The target was a DUF4258 domain-containing protein from Planctomycetota, possibly just one domain of it: MATRDEVVGFLSLFKGCLMLERYDVRDREKNRQALIDLDIAPQERREVLLGLEPEDYVAGPKPDDTDHTKDVWEFGTSLEGTEVYVKLRVVKDPNKSTVYRALVWSFHPAEYPMDYPLRGGGS

The starting design was a 63-residue minibinder: MKLTEEQKREAEALARMVAKFIKSPKEAKAFINFYETHFIKGDDPVYEYFVETLEEYIEELEQ

Computed backbone of the complex, before any changes:
Amino acid sequence: MATRDEVVGFLSLFKGCLMLERYDVRDREKNRQALIDLDIAPQERREVLLGLEPEDYVAGPKPDDTDHTKDVWEFGTSLEGTEVYVKLRVVKDPNKSTVYRALVWSFHPAEYPMDYPLRGGGS
Amino acid sequence: MKLTEEQKREAEALARMVAKFIKSPKEAKAFINFYETHFIKGDDPVYEYFVETLEEYIEELEQ
């Protein structure tokens, strides 16, 4: 479980990468279908991600369920009444001498309720 | 290790963007601690340049 300061740090780094257009969205069915289901364009997804707050934190860093060598950070947000599950990474670009690149590992409607440990009231 | 000009530009660009999300000296210290804990340590000249550049931009915001 990360502290609030750690989540602020992660989000600052992740959003920095987004501002530079240094990001990729993992090509998978749920991510592709999410844009249709939420009725948003990729640019709107980018704006949702730029708007994440520490209170949106769910869990991480933790090993990804499908690749245990990769750590992910989980968030949840609300888009027009729909809770959206977000799984993010920040990595070094292996092909360039850049500092970092953001990876959107998951972005789709939540399948289960999520807990938000950094919110006031603690539920 | 010597950085190319491209590496310097990329590190500077990222530091400038990250600095926009840091709103206080406390948050700046927290970011540096987070970065050292979770990402890069030791002999990484891109890391060193990025941190130096970020600290400069944060100081500018405090002025």
């Amino acid at each position: 479980m990360a502290t609030r300061d750690e989540v602020v740090g992660f989000l600052s780094l992740f959003k920095g990468c987004l501002m530079l257009e240094r990001y990729d969205v993992r090509d998978r069915e749920k991510n592709r279908q999410a844009l249709i289901d939420l009725d948003i364009a990729p640019q709107e997804r980018r704006e949702v991600l730029l708007g994440l707050e520490p209170e949106d934190y769910v869990a991480g860093p933790k090993p990804d369920d499908t690749d245990h060598t990769k750590d992910v950070w989980e968030f949840g947000t609300s888009l027009e009444g729909t809770e959206v599950y977000v799984k993010l990474r920040v990595v070094k670009d292996p092909n360039k001498s850049t500092v970092y690149r953001a990876l959107v590992w998951s972005f789709h409607p939540a399948e289960y309720p999520m807990d938000y440990p950094l919110r006031g009231g603690g539920s | 290790m010597k950085l190319t000009e491209e590496q310097k530009r990329e590190a500077e660009a990222l530091a400038r963007m990250v600095a926009k999300f840091i709103k206080s000296p406390k948050e700046a210290k927290a970011f540096i601690n987070f970065y050292e804990t979770h990402f890069i340590k030791g002999d990484d000249p891109v890391y060193e340049y990025f941190v130096e550049t970020l600290e400069e931009y944060i100081e500018e915001l405090e002025q």

The binder's first two helices lay across a target helix carrying Gly9, Leu13 and Gly16, and reached target Trp73, Val90 and Tyr100 on nearby strands. All structures and outcomes here were computed, not measured in an assay. Each step was compared with the baseline, the best design up to that point.

## Step 1

Glu10→Tyr + Ala13→Leu + Ala30→Tyr + Phe34→Trp enlarged four binder residues. Glu10 had paired with target Arg22, the alanines touched target Leu20 and Asp5, and Phe34 lay over target Gly9, Phe10, Leu13 and Trp73. The predicted effect on affinity was strongly detrimental. No reliable binding mode emerged, perhaps because the added bulk held the helices apart.

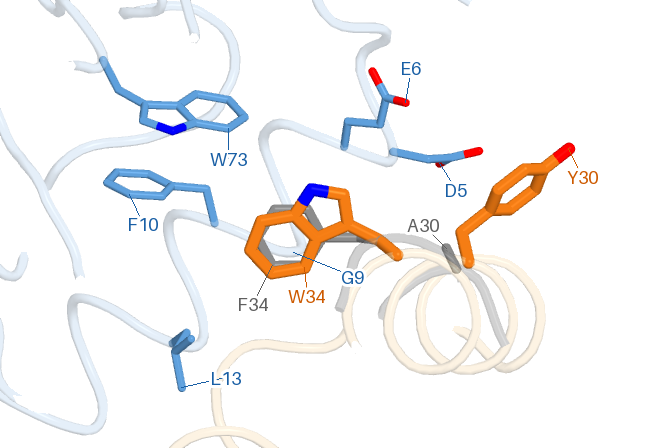
Phe34→Trp and Ala30→Tyr near target Asp5, Gly9 and Trp73, with old side chains gray, new ones orange and target residues blue. These views use one predicted model apiece and draw its polar contacts as dashes; the text goes by what most predictions agree on, which may be fewer bonds.

## Step 2

In Gln7→Ser + Leu14→Ser + Phe34→Ser + Ile40→Trp, Gln7 had grazed target Ser97 and Ile40 had no lasting partner, while Leu14 and Phe34 flanked target Leu13. The combination was likely a major setback. The binder could not be placed confidently, plausibly because serines left two hydrophobic sites unfilled.

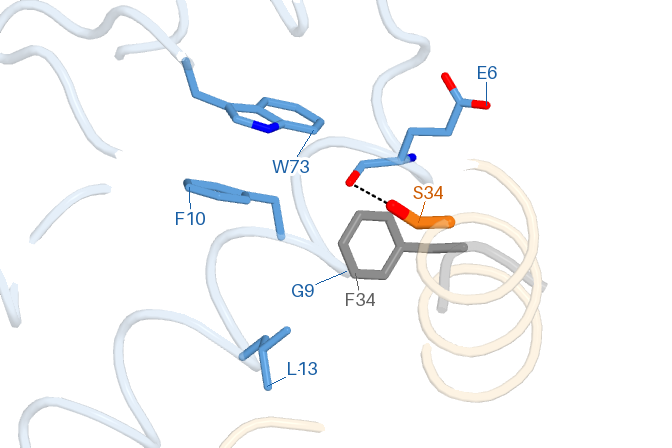
Phe34→Ser beside target Gly9, Phe10, Leu13 and Trp73.

## Step 3

Ala11→Gly + Phe34→Thr + Asp44→Ala changed an alanine with no steady contact, the ring over target Gly9, and the partner of target Lys92. Modeling suggested that the binder lost much of its affinity. Its placement became uncertain. Threonine probably covered too little surface, and glycine may have loosened the first helix.

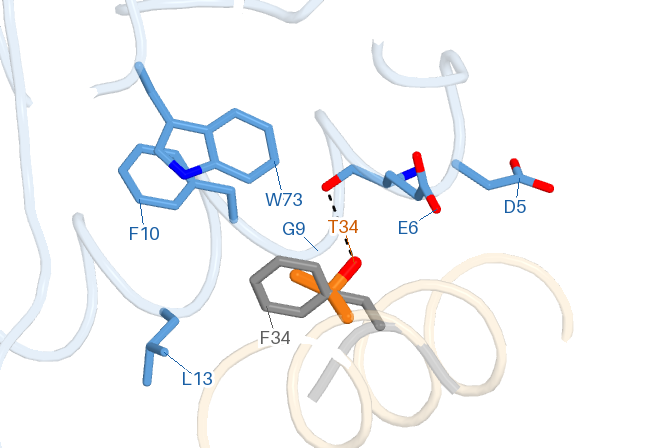
Phe34→Thr near target Gly9, Phe10, Leu13 and Trp73.

## Step 4

Next came Val18→Leu + Tyr35→Phe + Phe39→Ile + Gly42→Asp. Val18 had touched target Ser12 and Leu13, Tyr35 hydrogen-bonded to target Tyr100, Phe39 met target Leu13, Val90 and Tyr100, and Gly42 had no partner. Predicted binding held steady, and the baseline stayed. Phe35 lost the hydrogen bond and Ile39 lost Val90, but the other packing at these positions survived, suggesting that it mattered more than the hydroxyl.

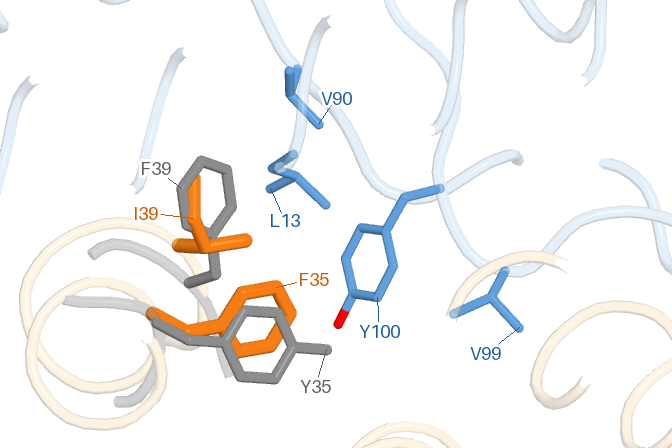
Phe39→Ile and Tyr35→Phe beside target Leu13, Val90 and Tyr100.

## Step 5

Ala13→Leu + Leu14→Asp + Phe34→Trp + Ile40→Phe altered a contact with target Leu20, two residues flanking target Leu13, and a loop position off the interface. The computed effect on affinity was severely detrimental. No dependable complex formed. Burying aspartate in place of leucine was a plausible cause, though Leu13 and Trp34 in the binder had also featured in step 1.

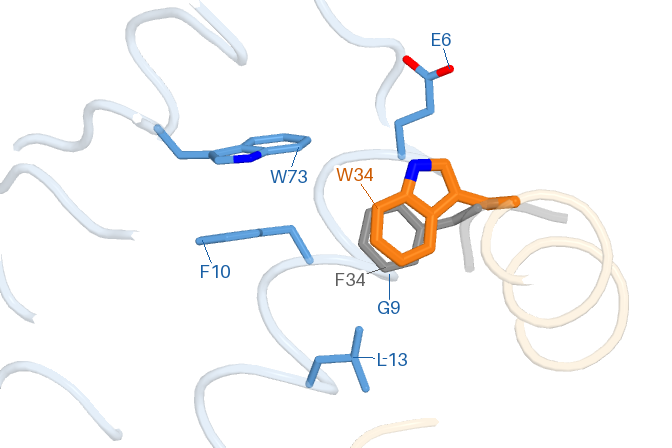
Phe34→Trp against target Gly9, Phe10, Leu13 and Trp73.

## Step 6

Leu14→Lys + Phe31→Glu + Tyr35→Leu + Asp44→Glu replaced three residues around target Leu13, along with the partner of target Lys92. Phe31 had also covered target Gly9 and Ser12. This was likely a large setback. The model found no convincing fit, probably because two new charges would have had to shed water against a largely nonpolar surface.

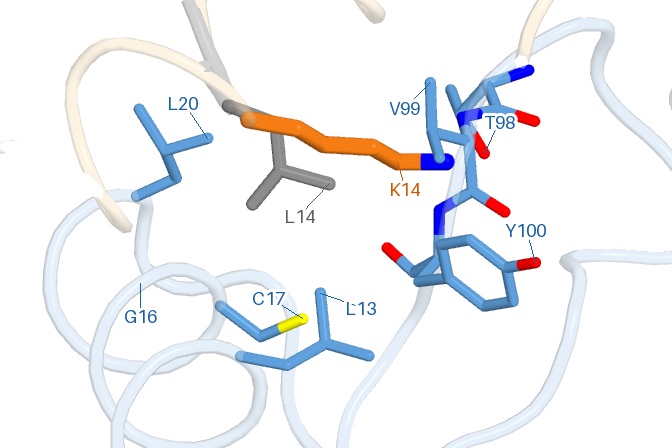
Leu14→Lys, overlaid on the earlier design's pose, near target Leu13, Gly16, Leu20 and Tyr100.

## Step 7

Phe34→Met + Phe39→Tyr + Asp44→Asn changed the rings touching target Trp73 and Val90, respectively, and the charge facing target Lys92. Modeling suggested that the binder retained its affinity, leaving the baseline unchanged. Met34 kept every partner except Trp73, and Tyr39 packed as before. Flexible, hydrophobic methionine seemed an adequate stand-in, and the lost Lys92 salt bridge looked dispensable.

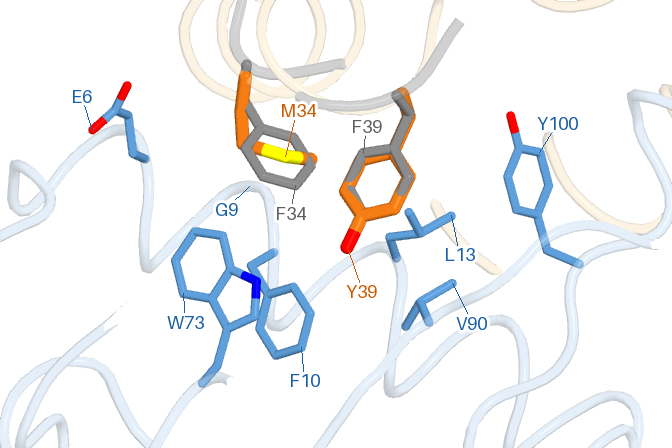
Phe34→Met and Phe39→Tyr with target Gly9, Leu13, Trp73, Val90 and Tyr100.

## Step 8

Before Glu10→Asp + Phe39→Tyr + Ile40→Gly, Glu10 paired with target Arg22, Phe39 lay against target Leu13, Val90 and Tyr100, and Ile40 had no regular partner. Predicted binding was about level, so nothing was carried forward. Asp10 kept its salt bridge and reached target Val99, while Tyr39 hydrogen-bonded to the backbone of target Val90. These extra contacts brought no evident gain.

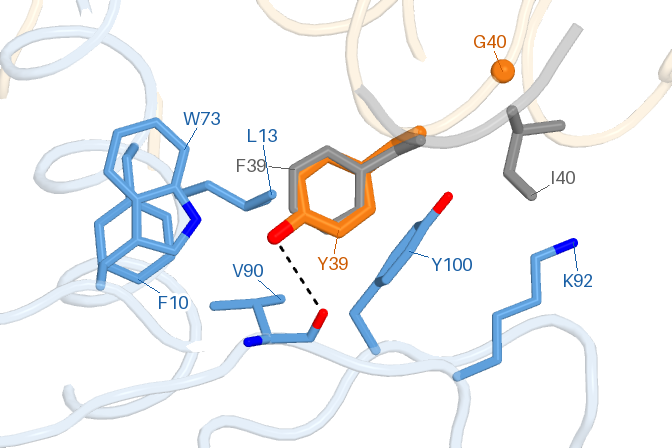
Phe39→Tyr and Ile40→Gly near target Leu13, Val90, Lys92 and Tyr100.

## Step 9

Glu10→Arg + Phe21→Val + Ala30→Ser + Asp44→Met changed the partners of target Arg22 and Lys92, a contact with target Asp5, and a ring resting on target Ser12, Lys15 and Met19. The expected effect on affinity was heavily detrimental. No trustworthy arrangement appeared. Arg10 may have repelled target Arg22, and valine was probably too short to replace the ring.

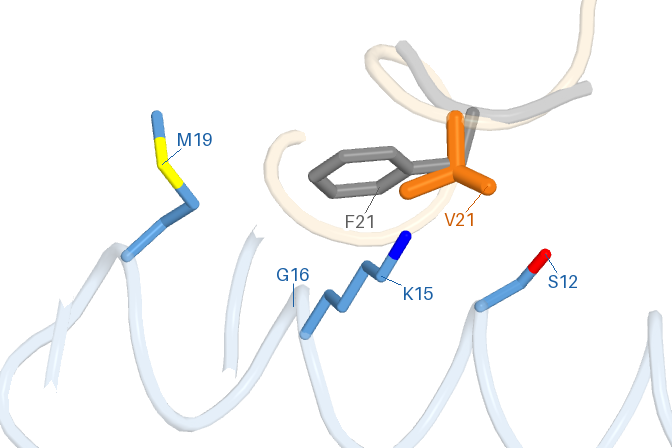
Phe21→Val, overlaid on the earlier design's pose, by target Ser12, Lys15, Gly16 and Met19.

## Step 10

In Glu10→Asp + Met17→Ala + Thr37→Lys + His38→Arg, Glu10 had paired with target Arg22, and Met17 covered target Gly16, Met19 and Leu20. Thr37 had no steady partner, and His38 touched target Pro61. The set was likely a clear improvement and became the baseline.

Lys37 formed a salt bridge with target Glu6, Arg38 brushed target Asp71, and Asp10 traded target Arg22 for Val99. Ala17 kept Gly16 and Leu20, while binder Phe21 gained target Gly16 and Leu50. Positive charge plausibly suited the acidic edge, and alanine may have allowed closer seating, but neither effect was isolated.

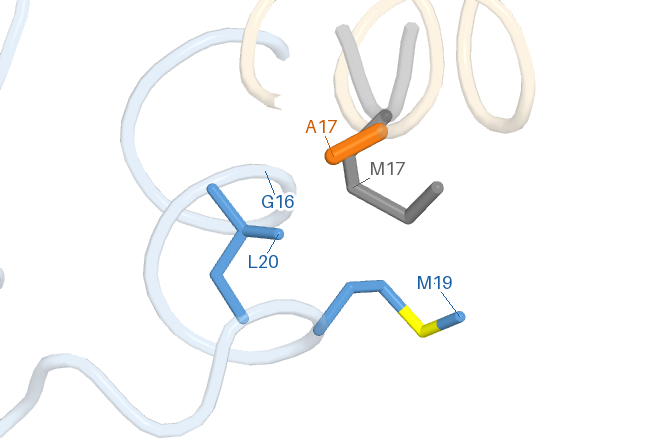
Met17→Ala facing target Gly16, Met19 and Leu20.

## Step 11

Ala11→Phe + Ala17→Glu + Glu27→Ala + Phe39→Leu followed. Ala11 had made a backbone hydrogen bond to target Thr98, Ala17 faced target Gly16 and Leu20, Glu27 touched target Val8, and Phe39 met target Leu13 and Tyr100. Modeling suggested a sharp loss of affinity. Phe11 packed against target Thr98 and Val99 without that bond, Ala27 lost contact, and Leu39 kept only Tyr100. Glu17 put a charge beside target Met19 and Leu20, probably a poor match.

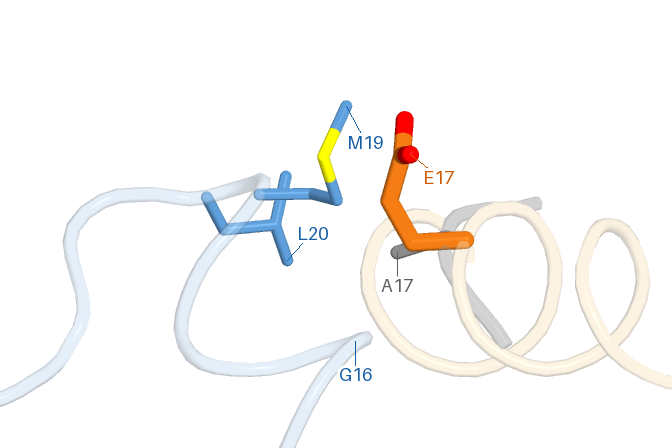
Ala17→Glu beside target Gly16, Met19 and Leu20.

## Step 12

Ala11→Glu + Ile22→Tyr + Lys23→Leu + Phe39→His involved the bond to target Thr98, a glancing contact with target Ser12, a salt bridge to target Glu53, and packing on target Leu13 and Tyr100. Predicted binding was far lower. The binder had no credible placement. Removing an ion pair while making a hydrophobic contact more polar could both have contributed.

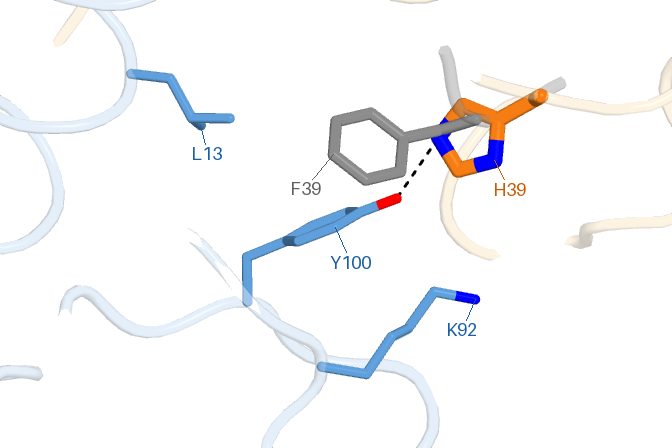
Phe39→His near target Leu13, Lys92 and Tyr100.

## Step 13

Ala17→Gly + Val18→Ile + Phe21→Asn + Phe34→Ile changed four residues along the target helix, facing Gly16, Ser12, Met19 and Gly9, respectively. The modeled effect on affinity was strongly detrimental. No well-defined complex resulted. Small, polar asparagine and branched isoleucine probably could not spread across the surfaces that the two rings had covered.

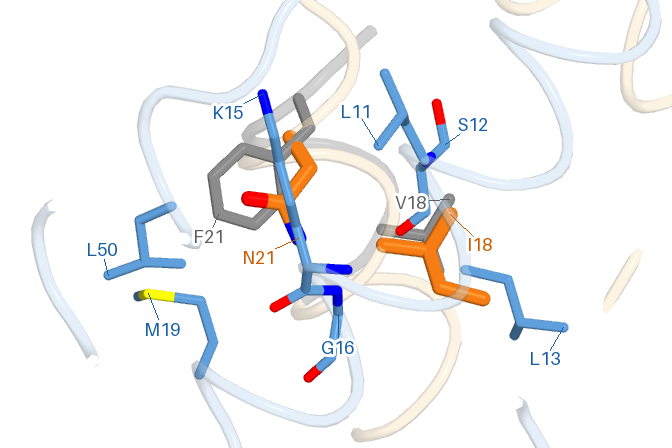
Phe21→Asn and Val18→Ile, overlaid on the earlier design's pose, near target Ser12, Leu13, Met19 and Leu50.

## Step 14

With Ala13→Glu + Phe31→Arg + Phe34→Trp, the alanine had grazed target Leu20, and both rings had covered target Gly9 and Leu13. This was likely a serious setback. The binder shifted, with Glu13 pairing with target Arg22, Arg31 with target Asp5, and Trp34 hydrogen-bonding to target Glu6. Neither 31 nor 34 still reached Leu13, suggesting that the polar contacts could not repay the lost packing.

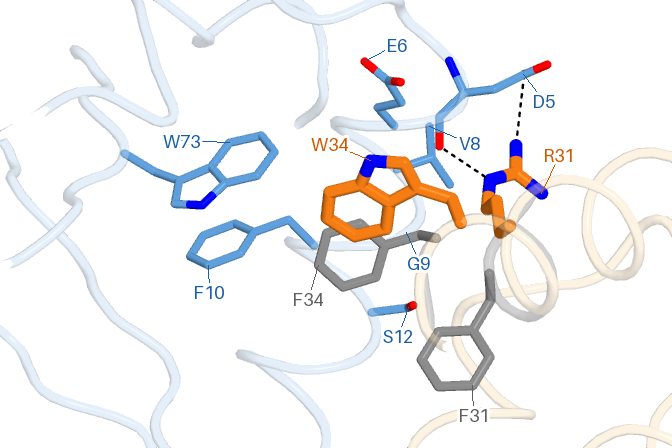
Phe34→Trp and Phe31→Arg near target Asp5, Glu6, Gly9 and Trp73.

## Step 15

Ala11→Leu + Phe21→Gln + Phe34→Glu replaced the residue bonded to target Thr98 and the rings on target Met19 and Phe10. Modeling suggested that the binder lost a great deal of affinity. It docked differently, with Leu11 out of contact, Gln21 hydrogen-bonded to target Leu20 and Arg22, and Glu34 only skimming target Met19. Losing both hydrophobic anchors plausibly dislodged it.

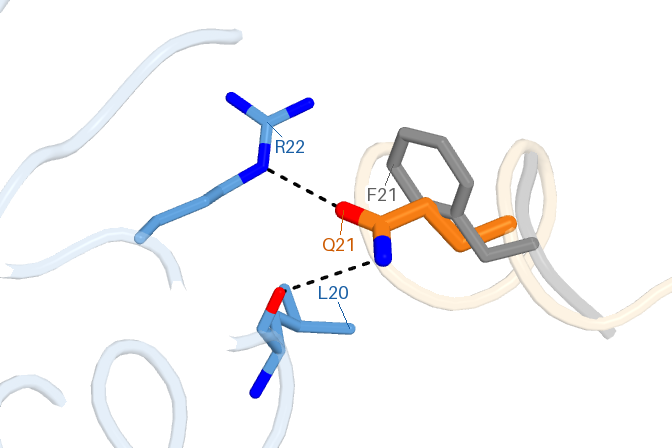
Phe21→Gln with target Leu20 and Arg22, the old binder overlaid on the new pose.

## Step 16

Before Val18→Ile + Tyr35→Leu + Phe39→Tyr, Val18 touched target Ser12 and Leu13, while both rings met target Tyr100, Tyr35 through a hydrogen bond as well. Predicted binding was plainly lower. Ile18 kept its partners and Tyr39 added target Val90, but Leu35 packed without the bond. Since phenylalanine at 35 had been tolerated in step 4, the missing ring was a reasonable suspect.

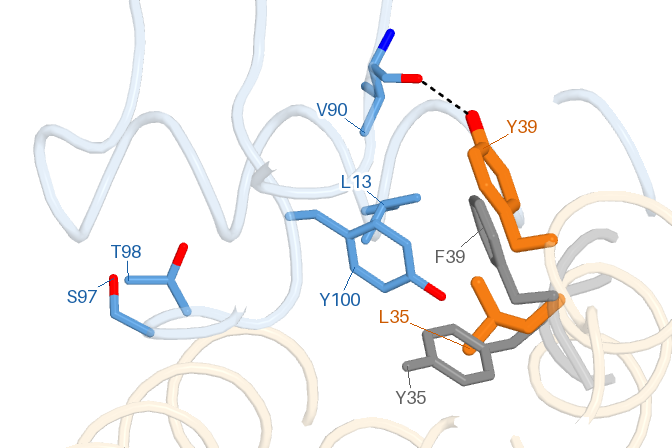
Phe39→Tyr and Tyr35→Leu around target Leu13, Val90 and Tyr100.

## Step 17

Val18→Ile + Tyr35→Leu + Val46→Ala changed the same contacts at 18 and 35, plus a valine that brushed target Ser97 and Thr98. The expected effect on affinity was clearly detrimental. Ile18 held its contacts, Leu35 touched only target Tyr100, and Ala46 grazed target Val99. As in step 16, binder Leu14 lost target Leu13, so either shared substitution may have disturbed the seating.

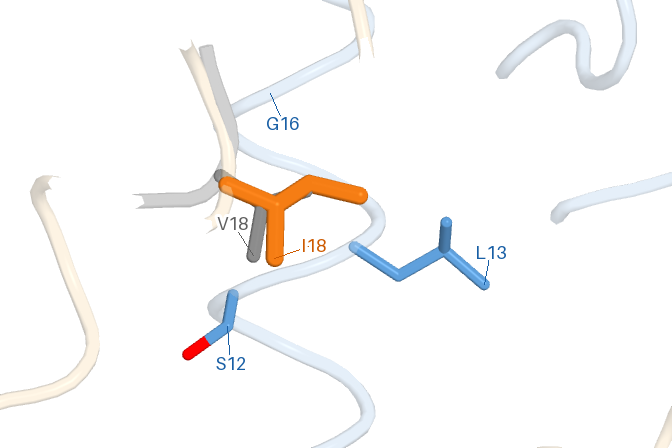
Val18→Ile beside target Ser12, Leu13 and Gly16.

## Step 18

In Val18→Ile + Phe39→Tyr + Glu56→Ser, Val18 had met target Ser12 and Leu13, Phe39 had met target Leu13 and Tyr100, and Glu56 had no stable target contact. The combination was likely a large improvement and became the baseline.

Ile18 kept its partners, Tyr39 added target Lys92, and binder Phe34 regained target Glu6. Ser56 stayed off the interface. These modest changes did not explain the size of the gain. The contrast with step 16 pointed to keeping Tyr35, introducing Ser56, or both.

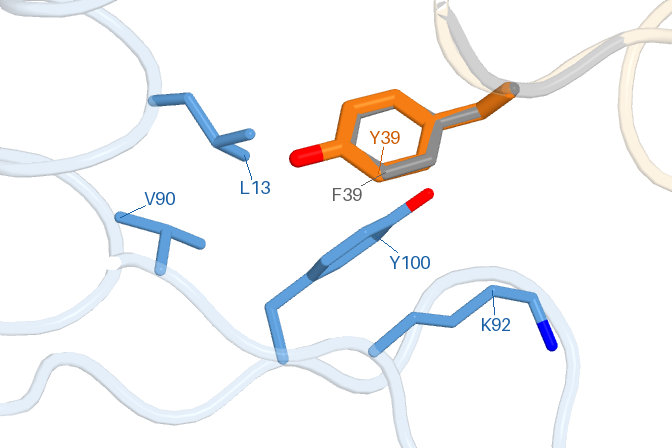
Phe39→Tyr among target Leu13, Val90, Lys92 and Tyr100.

## The overall best design

The best design combined the substitutions from steps 10 and 18, and was predicted, with a confident interface, to bind far better than the start: MKLTEEQKRDAEALARAIAKFIKSPKEAKAFINFYEKRYIKGDDPVYEYFVETLESYIEELEQ

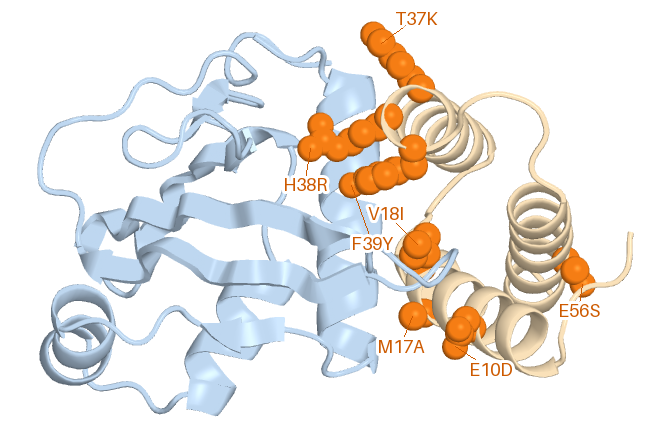
The whole final complex, with the target pale blue, the binder pale orange and side chains that differ from the start as orange spheres.

The predictions favored a hydrophobic enclosure of the target helix around Leu13. Binder Leu14, Ile18, Phe31 and Tyr39 met that leucine, Phe34 covered target Gly9, Phe10 and Trp73, and Phe21 covered target Lys15, Met19 and Leu50. Methionine was tolerated at 34. Target Tyr100 appeared to prefer an aromatic ring at binder 35, and small alanines suited binder 11, 17 and 30.

At the rim, the favored design matched charges, with binder Lys37, Arg38, Lys23 and Glu6 pairing with target Glu6, Asp71, Glu53 and Lys96, respectively.

The predictions argued against polar or charged residues at binder 14, 21, 31 and 34, tryptophan or isoleucine at 34, glutamate at 17 and leucine at 35. Because substitutions always came in groups, these preferences remained inferences from recurring or chemically plausible patterns.